The surface this binder covers is a stretch of beta sheet on an ester cyclase from Thermomonosporaceae, where hydrophobic side chains lie among charged ones. The binder, a 73-residue miniprotein, lays two helices across it. Every structure and binding outcome here is a prediction, with no affinity measurement behind it.

Target sequence: MAVDGDAADAERLGDLLHDAFNAHDHAAEGVFTPDFRSHPLGTTGPEAVTRAWTALHAVHPEARVVVEDLLVDGDRAAVRTSVHGTGTPEPPTILEIVHTRDGRVAEVWGLTDLTSRTPPR

Starting binder: MSRRRRRRRRRRTRRIIRRFIRTLREMANNGGMSPEEYEDLKIEAIRKFKRLFKSEDDDDFIDFFLEFEEEED

Backbone model:
Amino acid sequence: MAVDGDAADAERLGDLLHDAFNAHDHAAEGVFTPDFRSHPLGTTGPEAVTRAWTALHAVHPEARVVVEDLLVDGDRAAVRTSVHGTGTPEPPTILEIVHTRDGRVAEVWGLTDLTSRTPPR
Amino acid sequence: MSRRRRRRRRRRTRRIIRRFIRTLREMANNGGMSPEEYEDLKIEAIRKFKRLFKSEDDDDFIDFFLEFEEEED
Repeated sequence: MAVDGDAADAERLGDLLHDAFNAHDHAAEGVFTPDFRSHPLGTTGPEAVTRAWTALHAVHPEARVVVEDLLVDGDRAAVRTSVHGTGTPEPPTILEIVHTRDGRVAEVWGLTDLTSRTPPR
Repeated sequence: MSRRRRRRRRRRTRRIIRRFIRTLREMANNGGMSPEEYEDLKIEAIRKFKRLFKSEDDDDFIDFFLEFEEEED
């Protein structure tokens, strides 16, 4: 389904990602589709991402993200995010290219220096 | 007016893509990624950006993506 309100979709995507992480909402309810695919993690379903968020907040309870660049075109977006509150001199970065479906993140491709994740096989 | 707005959108888009790709390169280098792994990653990122803007698939974006080959050390 094509969405013609691109500016509203971009703002909603930013809000969903920001609120889920920054509010320590580790449930995947309105953020990811049930069949969400993560290429960096090599996983299907949102559970690996929400577990990673939970583990990060256990170590850094004040961690928060700031969206530095957001580029949205239809159901696809590119996001550059910095992570603060991790105690490093330079905040880690998350680079993502996402595909959305029905206002939820359905697929992500990218790279981050936030955590050492198991390399995809 | 809409023509002028389209040009501004394209310039902003290029700027964001440029920052994204540069950041990708820096992260890959700092993480010890081999040159071959980085090149594959960059090619895939460029492919995904081209899909993002298929309604603006003109020669300007082809030339724009070639800049990243010239920025390597």

Each mutant is made from the best design so far and compared with it. All changes are in the binder.

Would the Gly32Asp mutant bind the target more weakly than the starting design, or more strongly?

Far more weakly, by prediction. Gly32 lies in a loop with no steady target contact, and with aspartate the binder cannot be placed reliably. The loop may need a backbone shape that glycine adopts more easily.

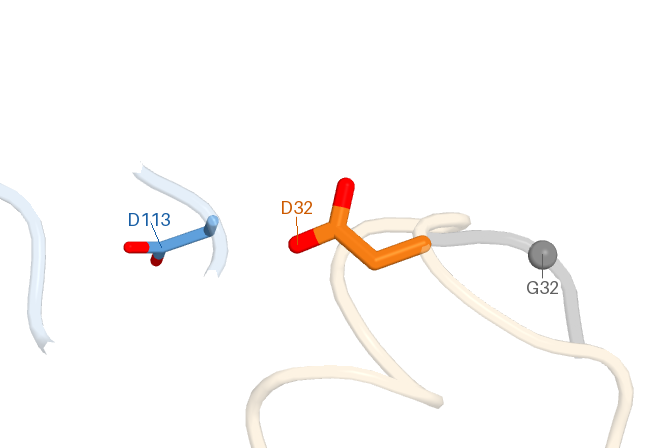
Gly32Asp laid onto the earlier pose, with the old residue gray, the new one orange and target Asp113 blue. Only one of the repeated predictions is pictured each time, with dashes for its possible hydrogen bonds; the text counts only contacts that most of the models share.

Does Glu44Ala strengthen, weaken or preserve binding?

Weakens it, by this estimate. Either residue touches target Trp109 from the second helix, though alanine offers less surface. Elsewhere, binder Arg12 loses its hydrogen bond to the backbone of target Leu70, which may contribute.

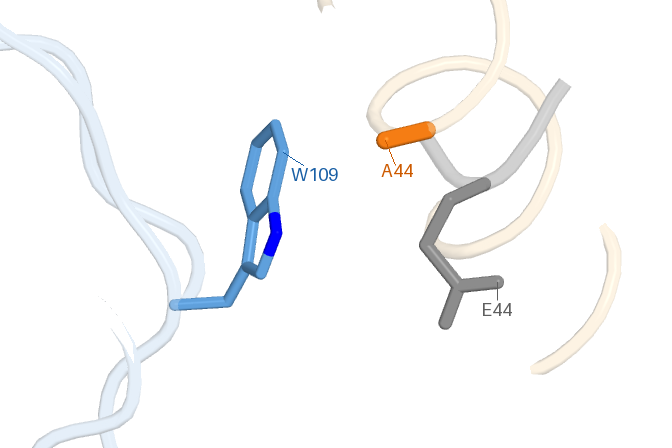
Glu44Ala beside target Trp109.

Does Lys48Val loosen or tighten the binder's grip?

Tightens it, as modelled, and the change is kept. In the second helix, lysine lies against target Ile97 and Trp109, whereas valine meets Ile97 and Arg76. A compact, uncharged side chain plausibly suits a hydrophobic spot beside an arginine. The binder also shifts: its Glu37, Tyr38 and Leu41 gain contacts with target Pro40, Leu111 and Leu95, respectively. Its Arg12 hydrogen bond goes, and its Phe20 and Leu24 leave target Ile97 and Leu111.

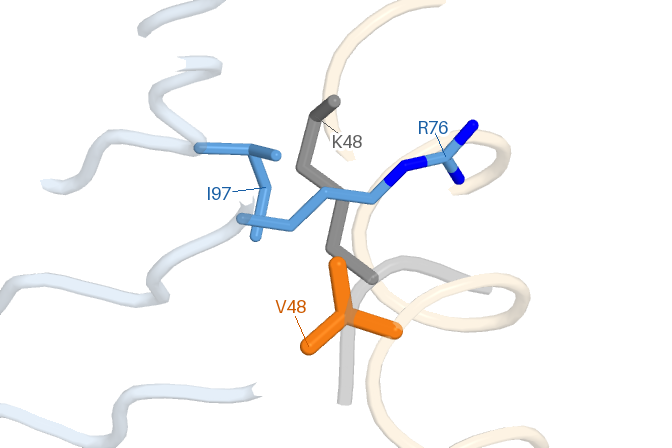
Lys48Val with target Arg76 and Ile97, the old binder laid onto the new pose.

Is Arg51Glu a help, a hindrance or neither?

Neither, the prediction says, so Arg51 stays. This second-helix arginine forms a salt bridge with target Asp73 but sits near the positive Arg76. Glutamate gives up the bridge and faces Asp73 with a like charge. Mixed surroundings may leave neither charge an advantage.

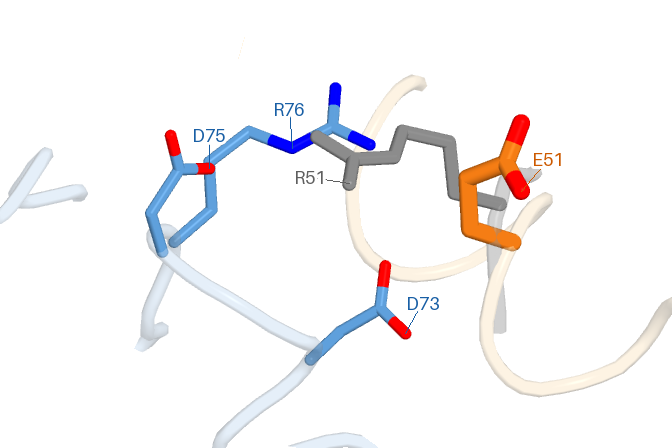
Arg51Glu with target Asp73, Asp75 and Arg76.

Would Tyr38Leu with Leu41Asn make binding weaker or stronger?

Much weaker, as computed, with no dependable bound arrangement. In the second helix, Tyr38 touches target Leu111, while Leu41 nestles among target residues 95 to 97 and 109 to 111. Burying a polar asparagine there is probably costly, though the two changes are not separated.

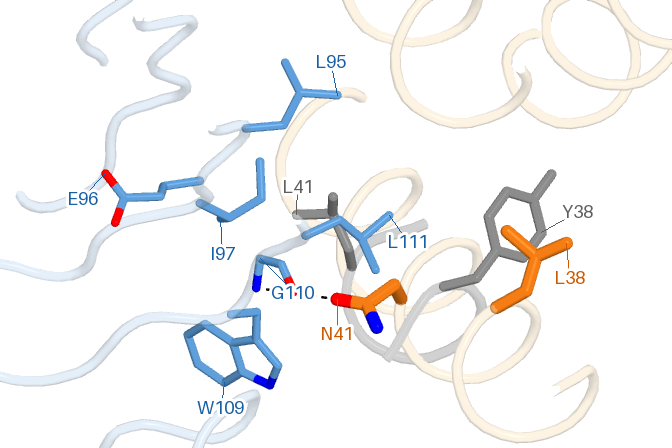
Leu41Asn and Tyr38Leu with target Leu95, Ile97, Trp109 and Leu111.

What is the best estimate for Arg19His with Ser55Ala: is binding strengthened, weakened or preserved?

Strengthened, by prediction, and both changes join Val48 in the best design so far. In the first helix, Arg19 forms a salt bridge with target Asp69 but presses against target Arg80. Histidine, usually neutral, stays against Arg80 and hydrogen-bonds to it, which may relieve repulsion. Loop position 55 has no steady target contact either way, but this pair alone cannot assign the credit.

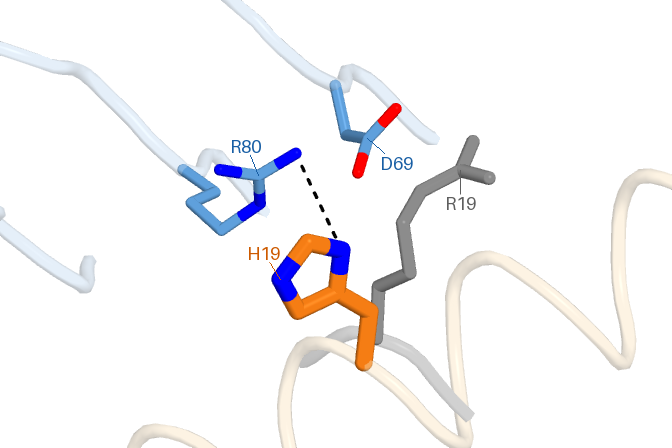
Arg19His with target Asp69 and Arg80.

Do Leu24Tyr and Phe49Tyr together weaken or strengthen the grip?

They are predicted to weaken it greatly, and no convincing complex emerges. Leu24, in the first helix, rests on target Leu95, and Phe49, in the second, on target Ala78. Extra bulk or a buried hydroxyl could disrupt either hydrophobic contact.

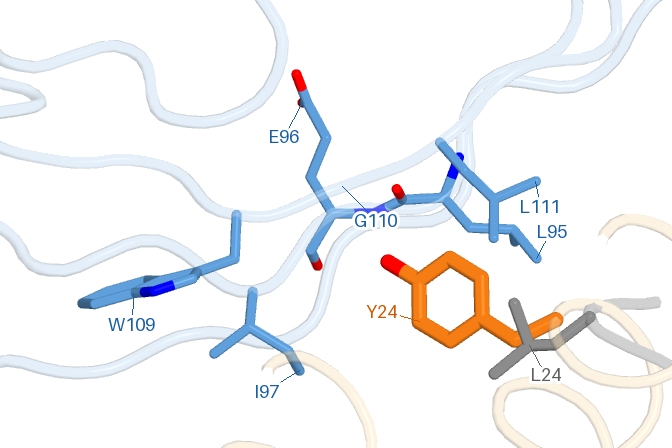
Leu24Tyr with target Leu95, Ile97, Trp109 and Leu111.

What is the verdict on Tyr38Phe with Arg47Tyr: help, hindrance or neither?

A hindrance, as modelled. Both lie in the second helix. Phenylalanine keeps the contact with target Leu111, and position 47, previously without a steady partner, now reaches target Arg76. These contacts do not explain the decline.

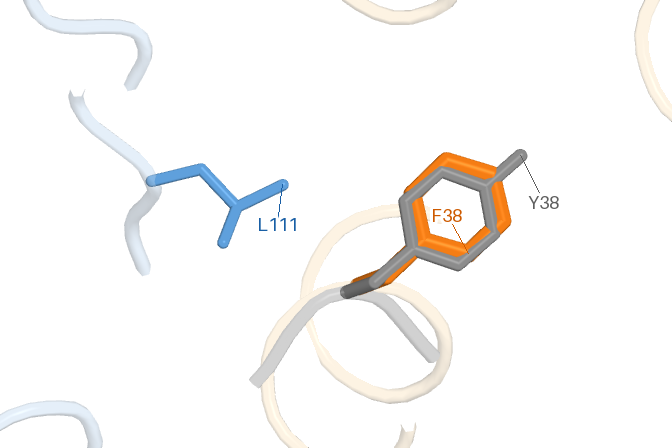
Tyr38Phe beside target Leu111.

Would a mutant with Ile16Val and Asn30Gln bind more weakly or more strongly?

Probably neither; the predictions are roughly equal, and the pair is not kept. In the first helix, valine retains isoleucine's contacts with target Asp69 and Leu71. Gln30 only grazes target Asp113, Ser116 and Arg117, where asparagine has no steady contact.

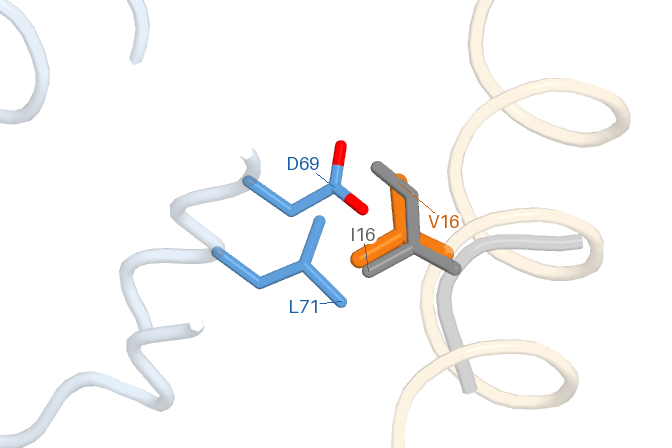
Ile16Val with target Asp69 and Leu71.

Is binding strengthened, weakened or preserved by Arg9Lys?

Preserved, by this estimate, and Arg9 stays. This first-helix arginine just brushes target Val3, while lysine forms a salt bridge with target Asp6. A charge pair at the rim may gain little because water competes for both partners.

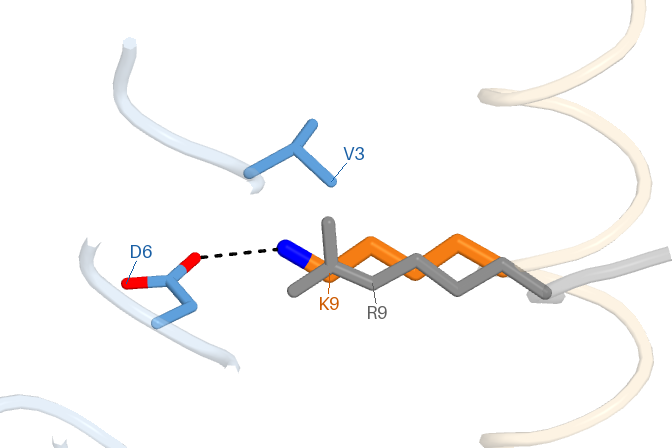
Arg9Lys with target Val3 and Asp6.

Does Lys50Arg weaken or strengthen the hold on the target?

Neither; the computed hold is essentially unchanged, and Lys50 stays. The swap conserves charge at a second-helix position where neither residue steadily touches the target.

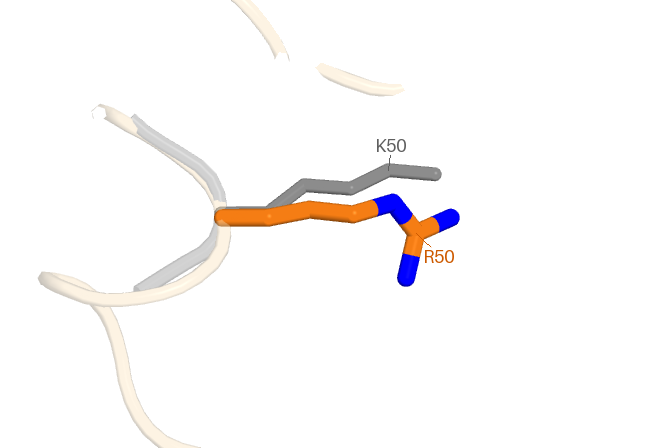
Lys50Arg, with no target residue close enough to draw.

Is His19Arg a help, a hindrance or neither?

A predicted hindrance. Arginine regains the salt bridge with target Asp69 but trades the hydrogen bond to target Arg80 for a close like charge. Because Ala55 remains, this mutant isolates histidine's advantage, which seems to lie in getting along with Arg80.

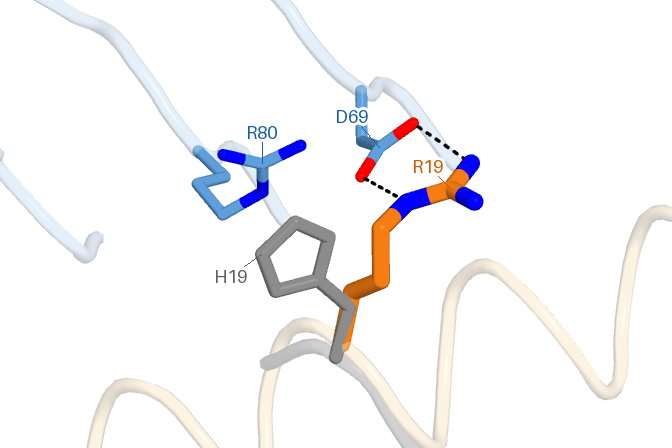
His19Arg with target Asp69 and Arg80.

Would Tyr38Phe alone bind more weakly than the best design so far, or more strongly?

More weakly, the prediction suggests. Both rings lie against target Leu111, so the contacts offer no explanation. Tyrosine's hydroxyl appears to matter even without an identified partner on the target.

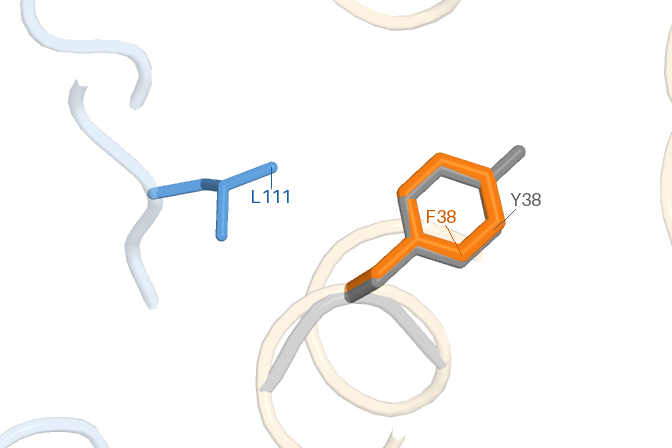
Tyr38Phe next to target Leu111.

Do His19Arg and Glu44Ala together strengthen, weaken or preserve binding?

They weaken it sharply, by this estimate. Arg19 again pairs with target Asp69 while crowding Arg80, and Ala44 keeps glutamate's contacts with target Ile97 and Trp109. Binder Glu37 and Tyr38 lose touch with target Pro40 and Leu111. Each change has fared poorly alone, and their costs seem to accumulate.

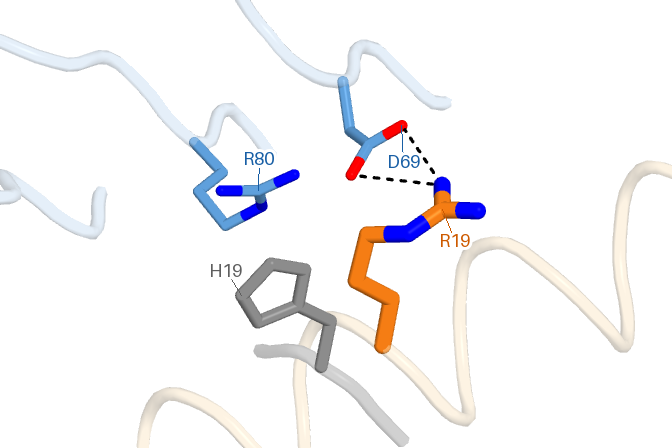
His19Arg beside target Asp69 and Arg80.

Does Leu41Trp with Leu52Asp loosen or tighten the grip?

Loosens it greatly, as modelled. Trp41 keeps target residues 109 to 111 but leaves 95 to 97 for Pro119 and Pro120. Further along the second helix, position 52 leaves target Leu71 and Asp73 for Arg76, Ile97 and a hydrogen bond to His99. The binder shifts, and its Arg9 and Arg15 gain salt bridges to target Asp73 and Asp69. However, its Ile17 and Phe20 part from target Leu71 and Ala78, and its His19 hydrogen bond breaks. New polar contacts apparently cannot replace the lost fit.

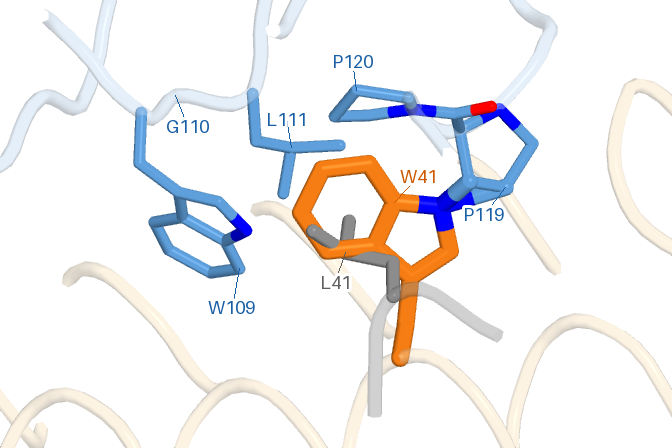
Leu41Trp with target Trp109, Leu111, Pro119 and Pro120, the old binder laid onto the new pose.

Does Ile17Thr with Tyr38Phe help, hinder or do neither?

It hinders, by prediction. In the first helix, Ile17 sits against target Leu71, which the smaller, polar threonine scarcely reaches. Phe38 still meets target Leu111, while binder Arg12 regains its bond to target Leu70 and binder Phe49 reaches Leu71. Tyr38Phe is unfavorable alone, so threonine's share is unclear.

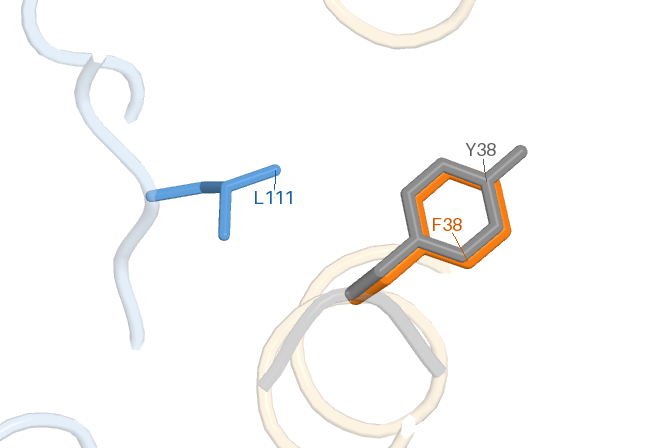
Tyr38Phe with target Leu111.

Would Glu44Lys with Ala45Lys make binding weaker or stronger?

Far weaker, as computed, with no reliable placement. Both original second-helix residues touch target Ile97, and Glu44 also meets target Trp109. Two long, positive side chains may be hard to accommodate on this hydrophobic patch, though either could be responsible.

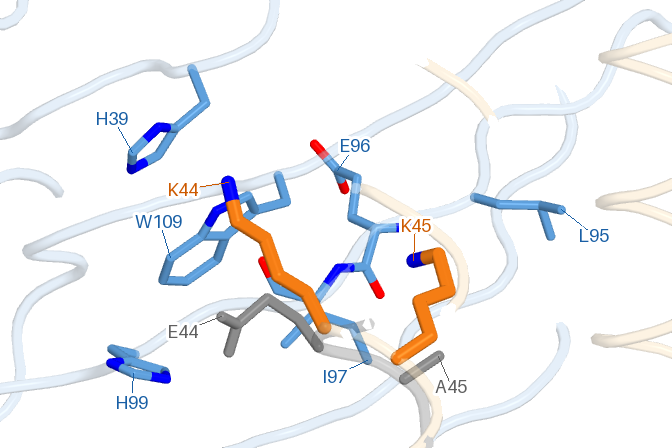
Glu44Lys and Ala45Lys laid onto the earlier pose, with target His39, Leu95, Ile97, His99 and Trp109.

Does Arg12Ile with Tyr38Phe strengthen, weaken or preserve binding?

Weakens it, by this estimate. First-helix Arg12 only skims target Leu70, and isoleucine has no steady contact. Phe38 remains on target Leu111, and that change alone could account for the decline.

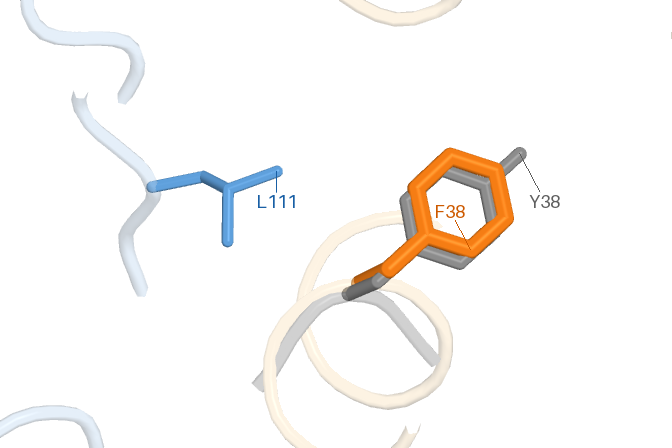
Tyr38Phe alongside target Leu111.

The best design overall carries Arg19His, Lys48Val and Ser55Ala. It is predicted to bind far better than the start, through a confidently modelled interface.

Final binder: MSRRRRRRRRRRTRRIIRHFIRTLREMANNGGMSPEEYEDLKIEAIRVFKRLFKAEDDDDFIDFFLEFEEEED

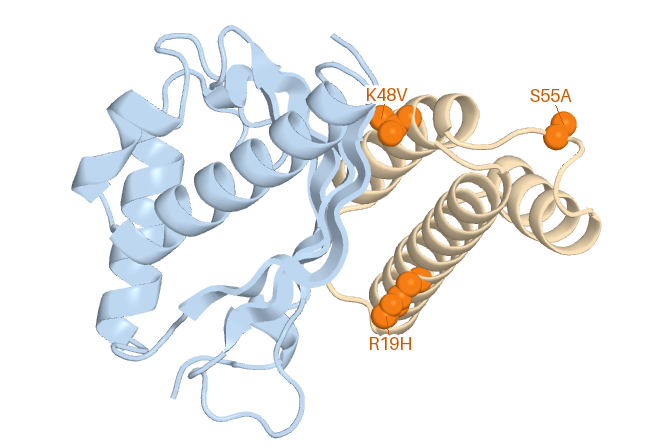
The final complex, with the target pale blue, the binder pale orange and the side chains that differ from the start as orange spheres.

What does this target want from a binder?

The predictions favor a largely hydrophobic face on two helices. On the first, Thr13, Ile16 and Ile17 cover target Leu71, while Phe20, Thr23, Leu24 and Met27 gather around target Leu95. On the second, Leu41 spans two target strands, Ala45 and Val48 meet target Ile97, Phe49 meets target Ala78, and Leu52 meets target Leu71.

The clearest preferences in the binder are histidine at 19 and valine at 48, each replacing a positive charge and sitting beside a target arginine. Single changes also favor keeping Gly32 in the loop, tyrosine at 38 and glutamate at 44, while positions 9, 50 and 51 tolerate the swaps tried. Paired changes argue, less precisely, against adding bulk, polarity or charge to the hydrophobic face. An extra salt bridge is no assurance of better predicted binding, especially if it comes with a nearby like charge or disturbs the packing.